Student: The target is rubrerythrin, from Geobacteraceae: MKHRTKTGTKDVLEVCKGVELACAKLYHYFADLFKNDRESLLLWLNAAMEEENHARLFALVDKLRHDDIIEPIQIDLAEAEVTLQQVRSLVRKVKKNPPSMEEALRLAMELKANLDAFMMENVITFSHKSFEKLFQPITNSDNKHLEALQKAYHRITA

The starting minibinder is: MTPRQRKVFRRLVKKQLERFPDPTPSEQEFIVKYVKSKAMLDEGDDTFTAEGAREVLEEVLGE

Backbone model:
Amino acid sequence: MKHRTKTGTKDVLEVCKGVELACAKLYHYFADLFKNDRESLLLWLNAAMEEENHARLFALVDKLRHDDIIEPIQIDLAEAEVTLQQVRSLVRKVKKNPPSMEEALRLAMELKANLDAFMMENVITFSHKSFEKLFQPITNSDNKHLEALQKAYHRITA
Amino acid sequence: MTPRQRKVFRRLVKKQLERFPDPTPSEQEFIVKYVKSKAMLDEGDDTFTAEGAREVLEEVLGE
């Protein structure tokens, strides 16, 4: 086991990046599954892009962690690792038993709720507002993604 | 935009046009955003721009 103080922060950031990329993989799969409907294709590709942007933020923060740009990470590494494996398991499950569009939207909304503690905005706290503004182009979309999923779900179930 | 960036953008744009044949203006705007974001992630380079992505999209659509 690596030393937890410095390598623990790097390990947590790597796992959180992995969670985002695993979510992106799920959304790319849904994009392909529902690609015959152009609006569904756009919805899922937008969702995938958002998670990939979050993964990019985790990678950038990891490169800059020694510059005191973020507050100490409070996430338990073991919980993050369990979460990553849960998302990866979900990806395998949906590939074996493809969901309907309604089920895919429900799964995505439940996933967002279950990953709240691992959302980029809850893991990364910038030590100063100026750093937050510097990274804003990457960080500015979390509520839009959930709203888009909710709107699509209501449209389908209405 | 550098020649390397143009090559990266062309590859990504052509991939998205397979997904969105004859893209609407709304789909073209999505492609521009997506290709820029994907290029930045894949290359680890934040100098890729939406304007560059749009320029390349227009080039490829005109071919």
């Amino acid at each position: 086991m690596k030393h937890r103080t410095k390598t623990g922060t790097k390990d947590v950031l790597e796992v959180c990046k992995g969670v985002e990329l695993a979510c992106a993989k799920l959304y790319h799969y849904f994009a392909d599954l529902f690609k015959n409907d152009r609006e569904s294709l756009l919805l899922w590709l937008n969702a995938a892009m958002e998670e990939e942007n979050h993964a990019r933020l985790f990678a950038l923060v990891d490169k800059l962690r020694h510059d005191d740009i973020i507050e100490p990470i409070q996430i338990d590494l073991a919980e993050a690792e369990v979460t990553l494996q849960q998302v990866r398991s979900l990806v395998r499950k949906v590939k074996k038993n493809p969901p309907s569009m309604e089920e895919a939207l429900r799964l995505a909304m439940e996933l967002k709720a279950n990953l709240d503690a691992f959302m980029m905005e809850n893991v990364i706290t910038f030590s100063h507002k100026s750093f937050e503004k510097l990274f804003q182009p990457i960080t500015n979309s979390d509520n839009k993604h959930l709203e888009a999923l909710q709107k699509a779900y209501h449209r389908i179930t209405a | 935009m550098t020649p390397r960036q143009r090559k990266v953008f062309r590859r990504l744009v052509k991939k998205q046009l397979e997904r969105f044949p004859d893209p609407t203006p709304s789909e073209q705007e999505f492609i521009v955003k997506y290709v820029k974001s994907k290029a930045m992630l894949d290359e680890g380079d934040d100098t890729f721009t939406a304007e560059g992505a749009r320029e390349v999209l227009e080039e490829v659509l005109g071919e």

All structures and binding outcomes here are computed predictions, and none comes from an assay.

The first variant is F30S+Y34W. Binder F30 rests against target L42, L45 and N46, and Y34 against target H28 and M49. Would these changes leave predicted binding unaffected?

Tutor: No, predicted binding drops sharply, and no reliable pose emerges. Serine removes a ring from a largely nonpolar patch, while tryptophan adds bulk. Either could be responsible.

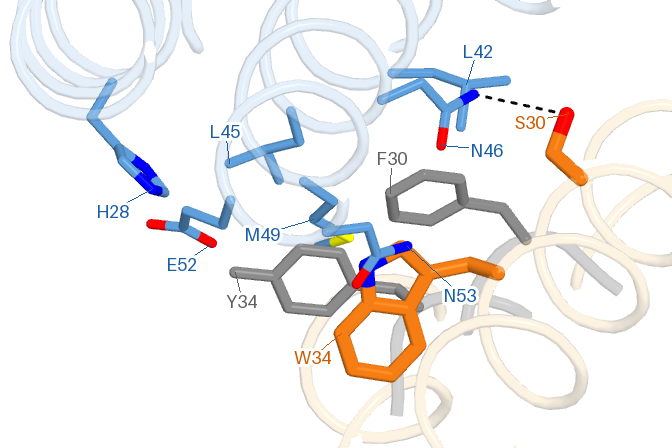
F30S+Y34W near target H28, L42, L45 and M49, with old side chains gray, new ones orange and target residues blue. Here and below, any dashes link polar atoms that lie close in one sampled model; the text counts only contacts that most of the models share.

Student: Binder E27 forms a salt bridge with target R38, while binder D45 has no stable contact. Would E27N+D45K be expected to bind less well than the start?

Tutor: Yes, far less well, with no dependable pose. Neutral asparagine cannot keep the charge pair, a plausible cause, though the loop's charge reversal may also matter.

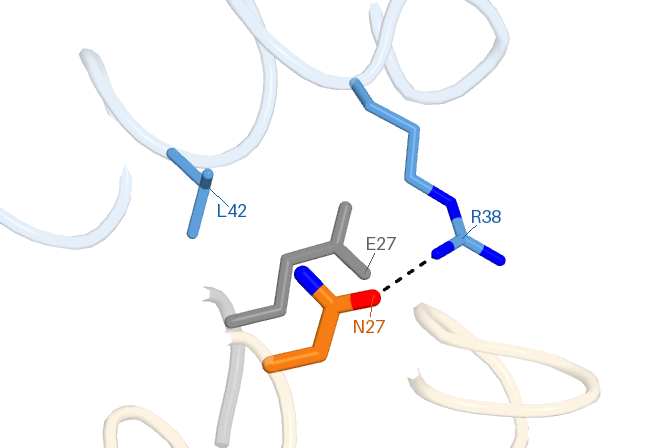
E27N beside target R38 and L42.

Student: Binder D46, in a loop, only grazes target R56. Will D46E let the binder engage more strongly in the model?

Tutor: Yes, much more strongly in the model. E46 forms a salt bridge with target R56 and lies against target L60, while binder R19 gains a bridge to target D32. The extra methylene probably brings the same charge within reach. This becomes the baseline, the design that further changes build on.

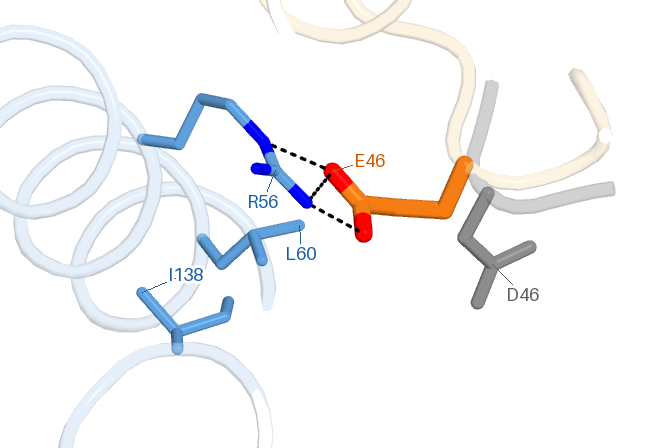
D46E with target R56, L60 and I138.

Student: On helix 2, K33 and S37 touch target M49, and S37 hydrogen-bonds to target N53. Compared with the baseline, does K33L+S37N improve predicted binding?

Tutor: Yes, predicted binding improves, and both changes are kept. L33 still touches M49, while N37 hydrogen-bonds to target R56. The longer polar side chain may help, but this pair alone cannot assign credit.

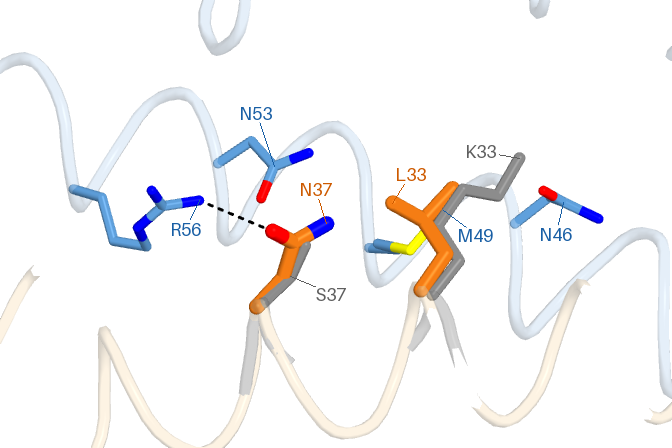
K33L+S37N near target M49, N53 and R56.

Student: Binder loop residue F20 nestles among target R38, L41, L42 and L45. F30 covers target L42, L45 and N46, and M40 meets target R56. Would F20K+F30H+M40D leave modelled binding unaffected?

Tutor: No, modelled binding drops, and the binder sits differently. K20 pairs with target E52, touches R56 and hydrogen-bonds to the M49 backbone. H30 hydrogen-bonds to target H28 and E52, and D40 pairs with target R38. These polar contacts apparently cannot replace two phenylalanines covering leucines.

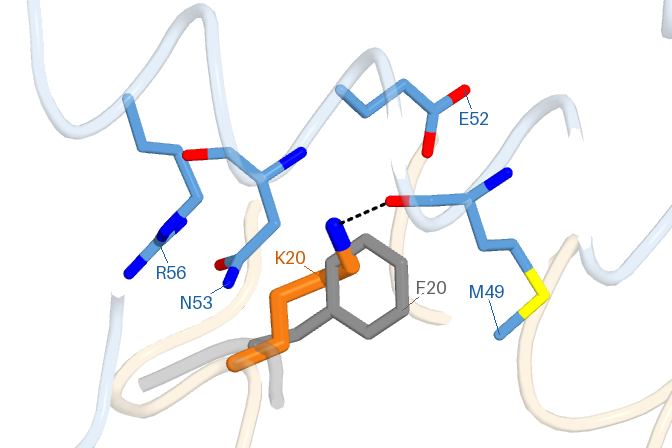
F20K near target M49, E52 and R56, with the old binder overlaid on the new pose.

Student: The binder's own L41, on helix 2, touches target E52 and R56. Would L41F be predicted to bind less well than the baseline?

Tutor: Yes, far less well. The ring keeps only R56. Although N37 gains contact with target N53, Y34 loses target H28 and F20 loses target R38. In this setting, the added bulk seems to disturb distant packing.

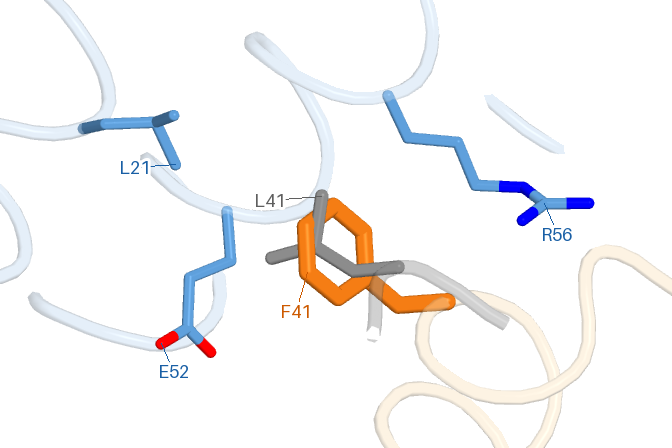
L41F with target L21, E52 and R56.

Student: Binder D42 on helix 2 and V60 on helix 3 have no lasting target contact. Will L41F+D42L+V60E strengthen predicted engagement?

Tutor: Yes, predicted engagement is stronger, and all three join the baseline. F41 now reaches target L21 as well as E52 and R56. Y34 trades target H28 for L45, and N37 touches target N53. Since L41F alone loses ground, one or both companions must matter. Neither makes a steady contact, so they may act through the binder's fold.

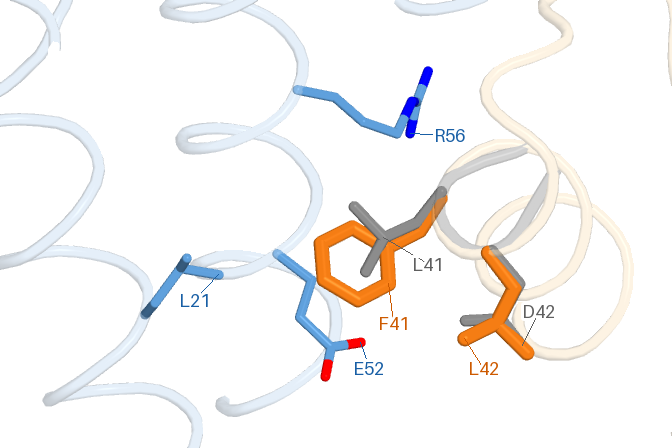
L41F+D42L near target L21, E52 and R56, with the old binder overlaid on the new pose.

Student: R19 on helix 1 leans on target L45, E46 holds target R56 and L60, and loop residue T47 has no regular partner. Would R19Y+E46D+T47S leave computed binding unaffected?

Tutor: No, computed binding falls steeply, without a trustworthy pose. E46D undoes the earlier gain in reach, making it a likely contributor, though the other changes may share the blame.

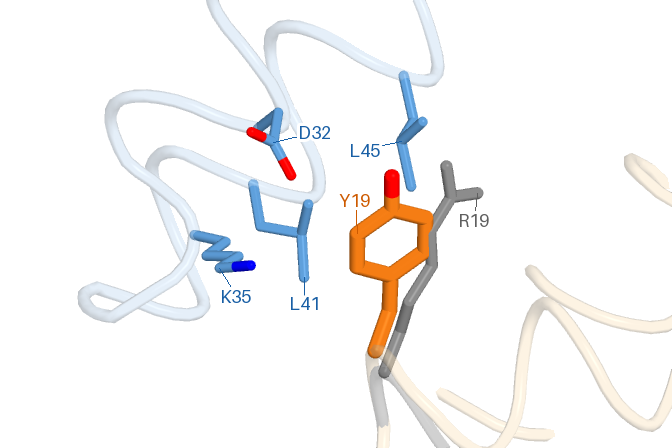
R19Y beside target D32, K35, L41 and L45.

Student: K36 on helix 2 makes no consistent target contact. Would K36R be expected to bind less well?

Tutor: Yes, far less well, despite keeping the charge. Arginine finds no consistent partner either, so the contacts do not explain this loss.

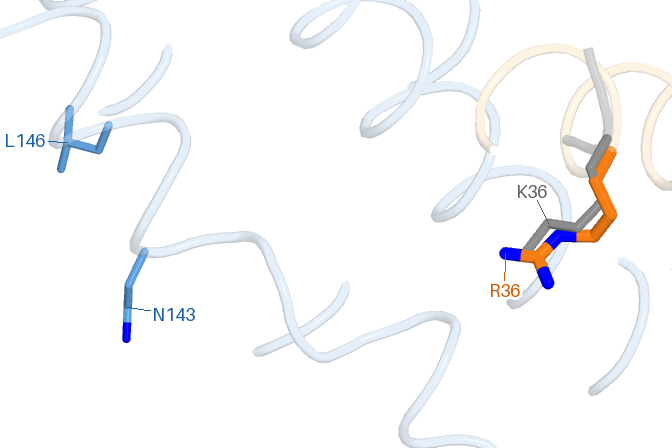
K36R with target N143 and L146.

Student: Binder L33 lies against target M49. Will restoring lysine with L33K strengthen modelled binding?

Tutor: No, modelled binding is about as strong, and the baseline keeps leucine. Lysine also touches M49, probably through its hydrocarbon stem. This suggests that S37N supplies most of the gain in K33L+S37N.

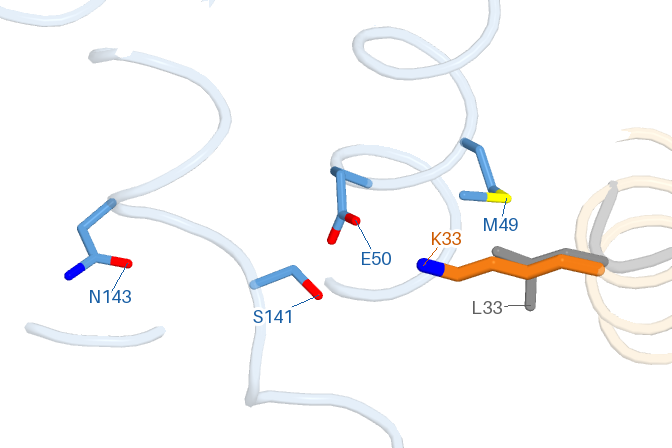
L33K near target M49 and E50.

Student: The backbone of binder P21 hydrogen-bonds to target R38, F30 sits on target L42, L45 and N46, and T47 lacks a stable contact. Does P21N+F30W+T47S improve predicted binding?

Tutor: No, predicted binding declines greatly, and the binder's placement is uncertain. Losing proline may loosen the loop, or tryptophan may be too large for the patch. This variant cannot separate those possibilities.

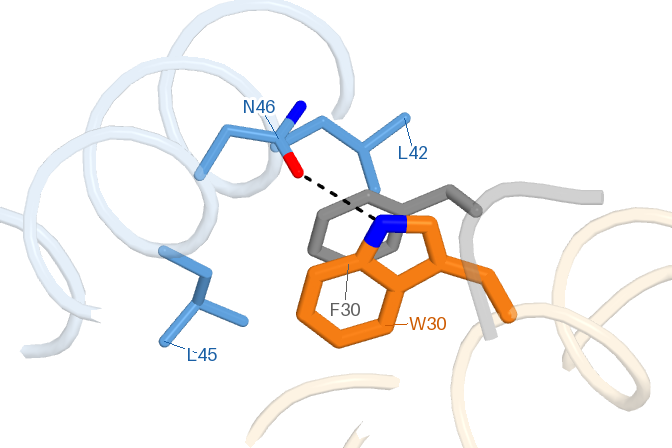
F30W with target L42, L45 and N46.

Student: F9 on helix 1 has no persistent target contact. Is it true that F9L would leave predicted binding unaffected?

Tutor: Yes, essentially unaffected. Leucine also stays off the interface and presumably serves as an adequate nonpolar replacement. The baseline keeps F9.

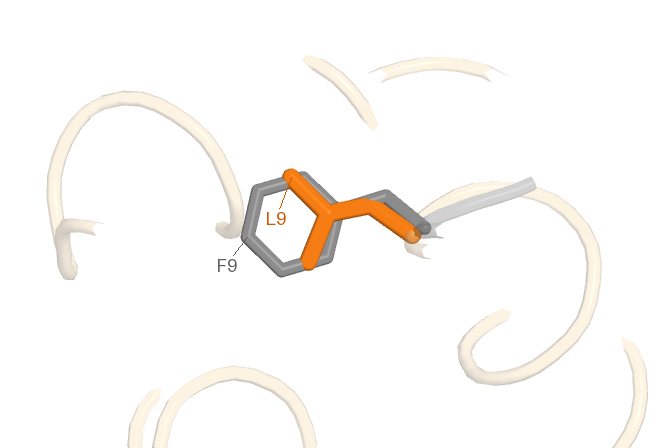
F9L, with no target residue close enough to draw.

Student: Binder Y34 now touches target L45 and M49, and F41 touches target L21, E52 and R56. Would Y34N+F41N be predicted to bind less well?

Tutor: Yes, far less well, and the pose shifts. N34 only brushes M49, and N41 scarcely reaches R56. Small polar amides probably cannot cover the surface that the rings do, although their separate costs are unknown.

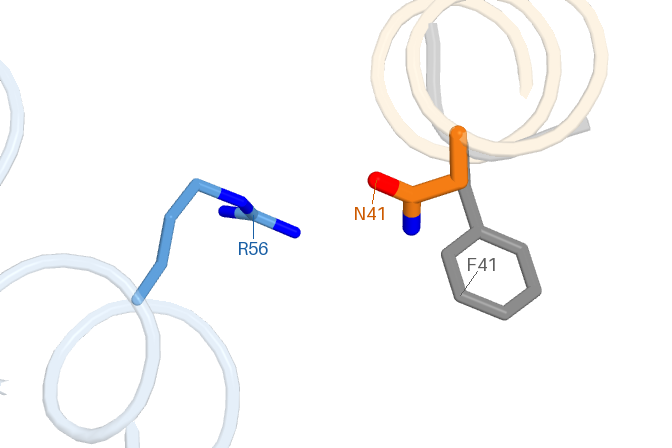
F41N beside target R56, with the old binder overlaid on the new pose.

Student: E27 pairs with target R38, F30 covers the patch around target L42 and L45, and T47 has no steady partner. Will E27D+F30V+T47V strengthen computed binding?

Tutor: No, computed binding is much weaker, with no convincing pose. Aspartate may fall short of R38, while valine offers less surface and suits a helix poorly. No single change is isolated.

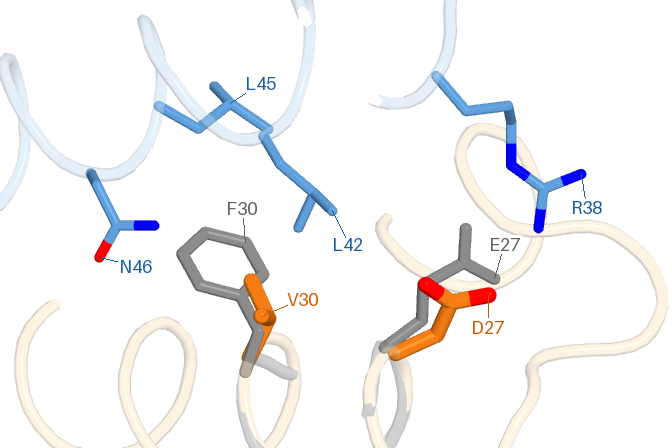
E27D+F30V near target R38, L42, L45 and N46, with the variant overlaid on the earlier pose.

Student: Binder F41 spans target L21, E52 and R56. Compared with the baseline, does F41V improve predicted binding?

Tutor: No, predicted binding declines sharply, and no pose is well supported. Valine is nonpolar too, but it is short and branches next to the backbone, so it may both miss the target and unsettle helix 2.

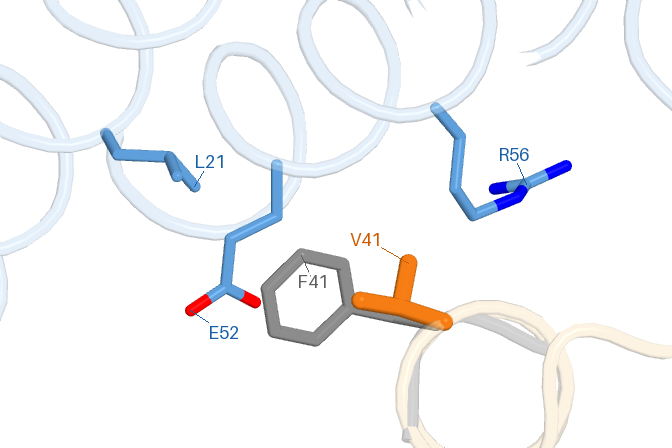
F41V near target L21, E52 and R56, with the variant overlaid on the earlier pose.

Student: Binder T47 has no firm target contact. Would T47S alone leave modelled binding unaffected?

Tutor: Yes, modelled binding is essentially unaffected, and T47 stays. Serine makes no firm contact either. The losses in the earlier variants containing T47S therefore probably come from their other changes.

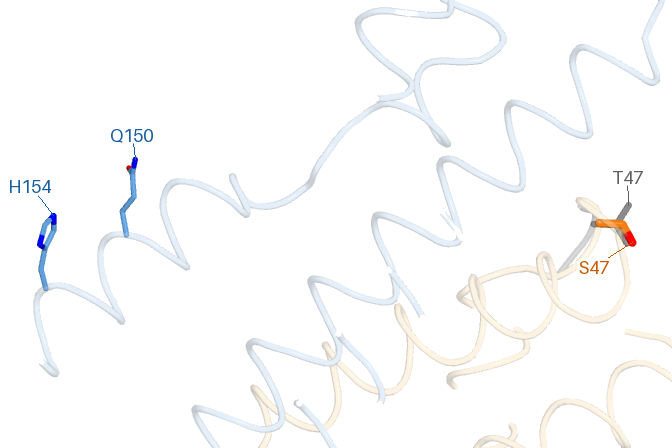
T47S with target Q150 and H154.

Student: Binder F20 sits among target R38, L41, L42 and L45, and L33 meets target M49. Would F20Y+L33T be expected to bind less well?

Tutor: Yes, far less well. Y20 hydrogen-bonds to the backbone of target R38 and L42 but loses L45, while T33 retains M49. The hydroxyl may pull the ring from its nonpolar seat, or threonine may weaken the helix. New hydrogen bonds do not guarantee a gain.

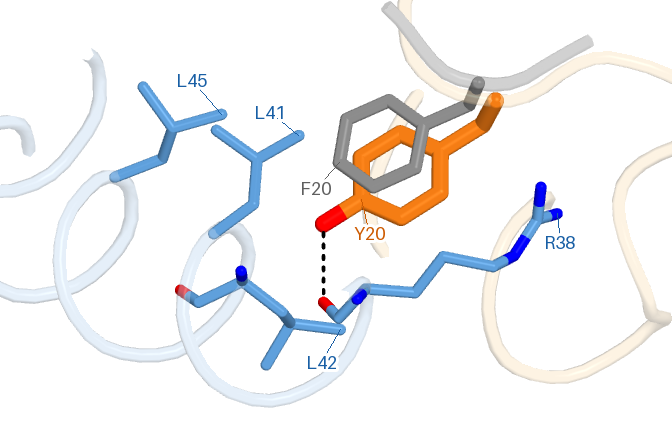
F20Y among target R38, L41, L42 and L45.

Student: F20 occupies that same patch, E46 holds target R56 and L60, and binder loop residue F48 has no stable contact. Will F20W+E46M+F48L strengthen predicted engagement?

Tutor: No, predicted engagement is much weaker, and the pose moves. W20 keeps the leucines but loses target R38. M46 touches target I138 instead of pairing with R56, and binder K38 loses its bridge to target E52. Lost charge pairing and extra ring bulk are both plausible causes.

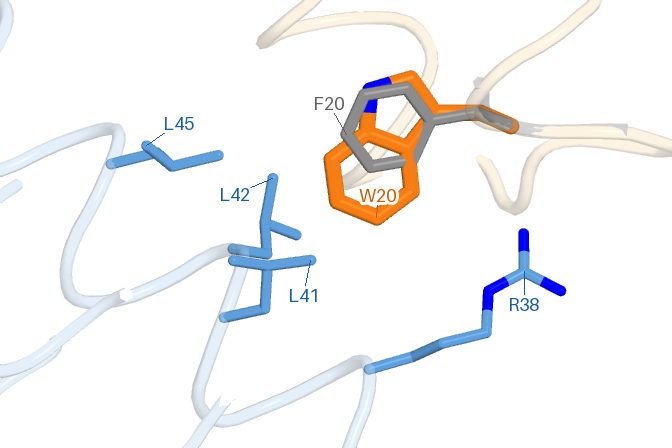
F20W near target R38, L41, L42 and L45, with the old binder overlaid on the new pose.

Student: Binder F9 is off the interface, while F41 contacts target L21, E52 and R56. Does F9Y+F41L improve computed binding over the baseline?

Tutor: No, computed binding is on a par, and the baseline stands. Binder L41 keeps E52 and R56 without L21, Y34 regains target H28, and N37 loses target N53. Unless F9Y compensates, leucine serves about as well here, which points toward D42L or V60E as the source of the earlier gain.

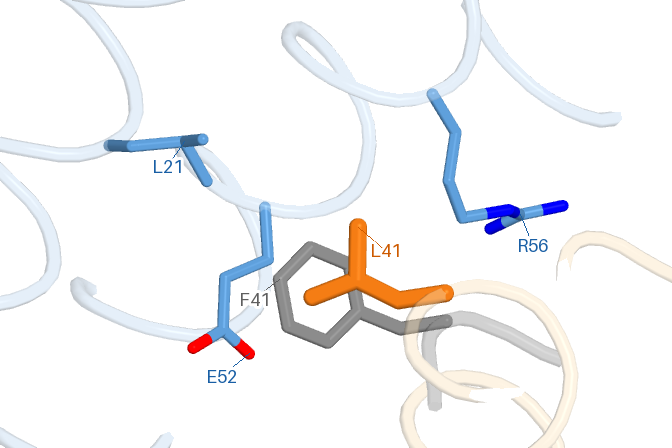
F41L with target L21, E52 and R56.

Student: Which design comes out best overall?

Tutor: The one carrying K33L+S37N+L41F+D42L+D46E+V60E, which has a confidently modelled interface and is predicted to bind far better than the start: MTPRQRKVFRRLVKKQLERFPDPTPSEQEFIVLYVKNKAMFLEGDETFTAEGAREVLEEELGE

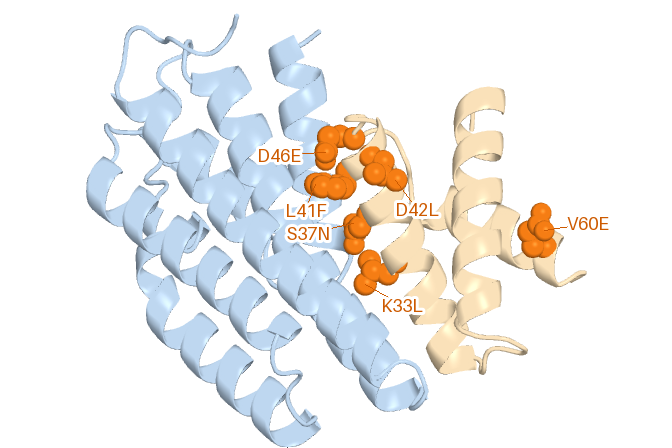
The final complex, with the target pale blue, the binder pale orange and side chains that differ from the start as orange spheres.

Student: What does this target want from a binder?

Tutor: The predictions favor nonpolar packing flanked by salt bridges. Phenylalanines at binder positions 20 and 30 cover the patch around target L42 and L45, and Y34 extends that cover to target M49. Every variant replacing these rings fares worse, though always with other changes present. Binder position 41 needs a sizeable nonpolar side chain against target E52 and R56, either leucine or, alongside D42L+V60E, phenylalanine.

The clearest predicted gain is glutamate at binder position 46, long enough to pair with target R56. Binder E27 and the P21 backbone hold target R38, and binder K38 pairs with target E52. Asparagine appears favored at binder position 37, where it ends up against target M49 and N53, while position 33 accepts leucine or lysine.

The predictions argue against shortening or neutralizing E27 and E46, swapping the central rings for small, more polar or bulkier groups, and putting a short side chain at position 41. Positions without steady contacts also need care: F9L and T47S are tolerated, but K36R carries a large predicted cost.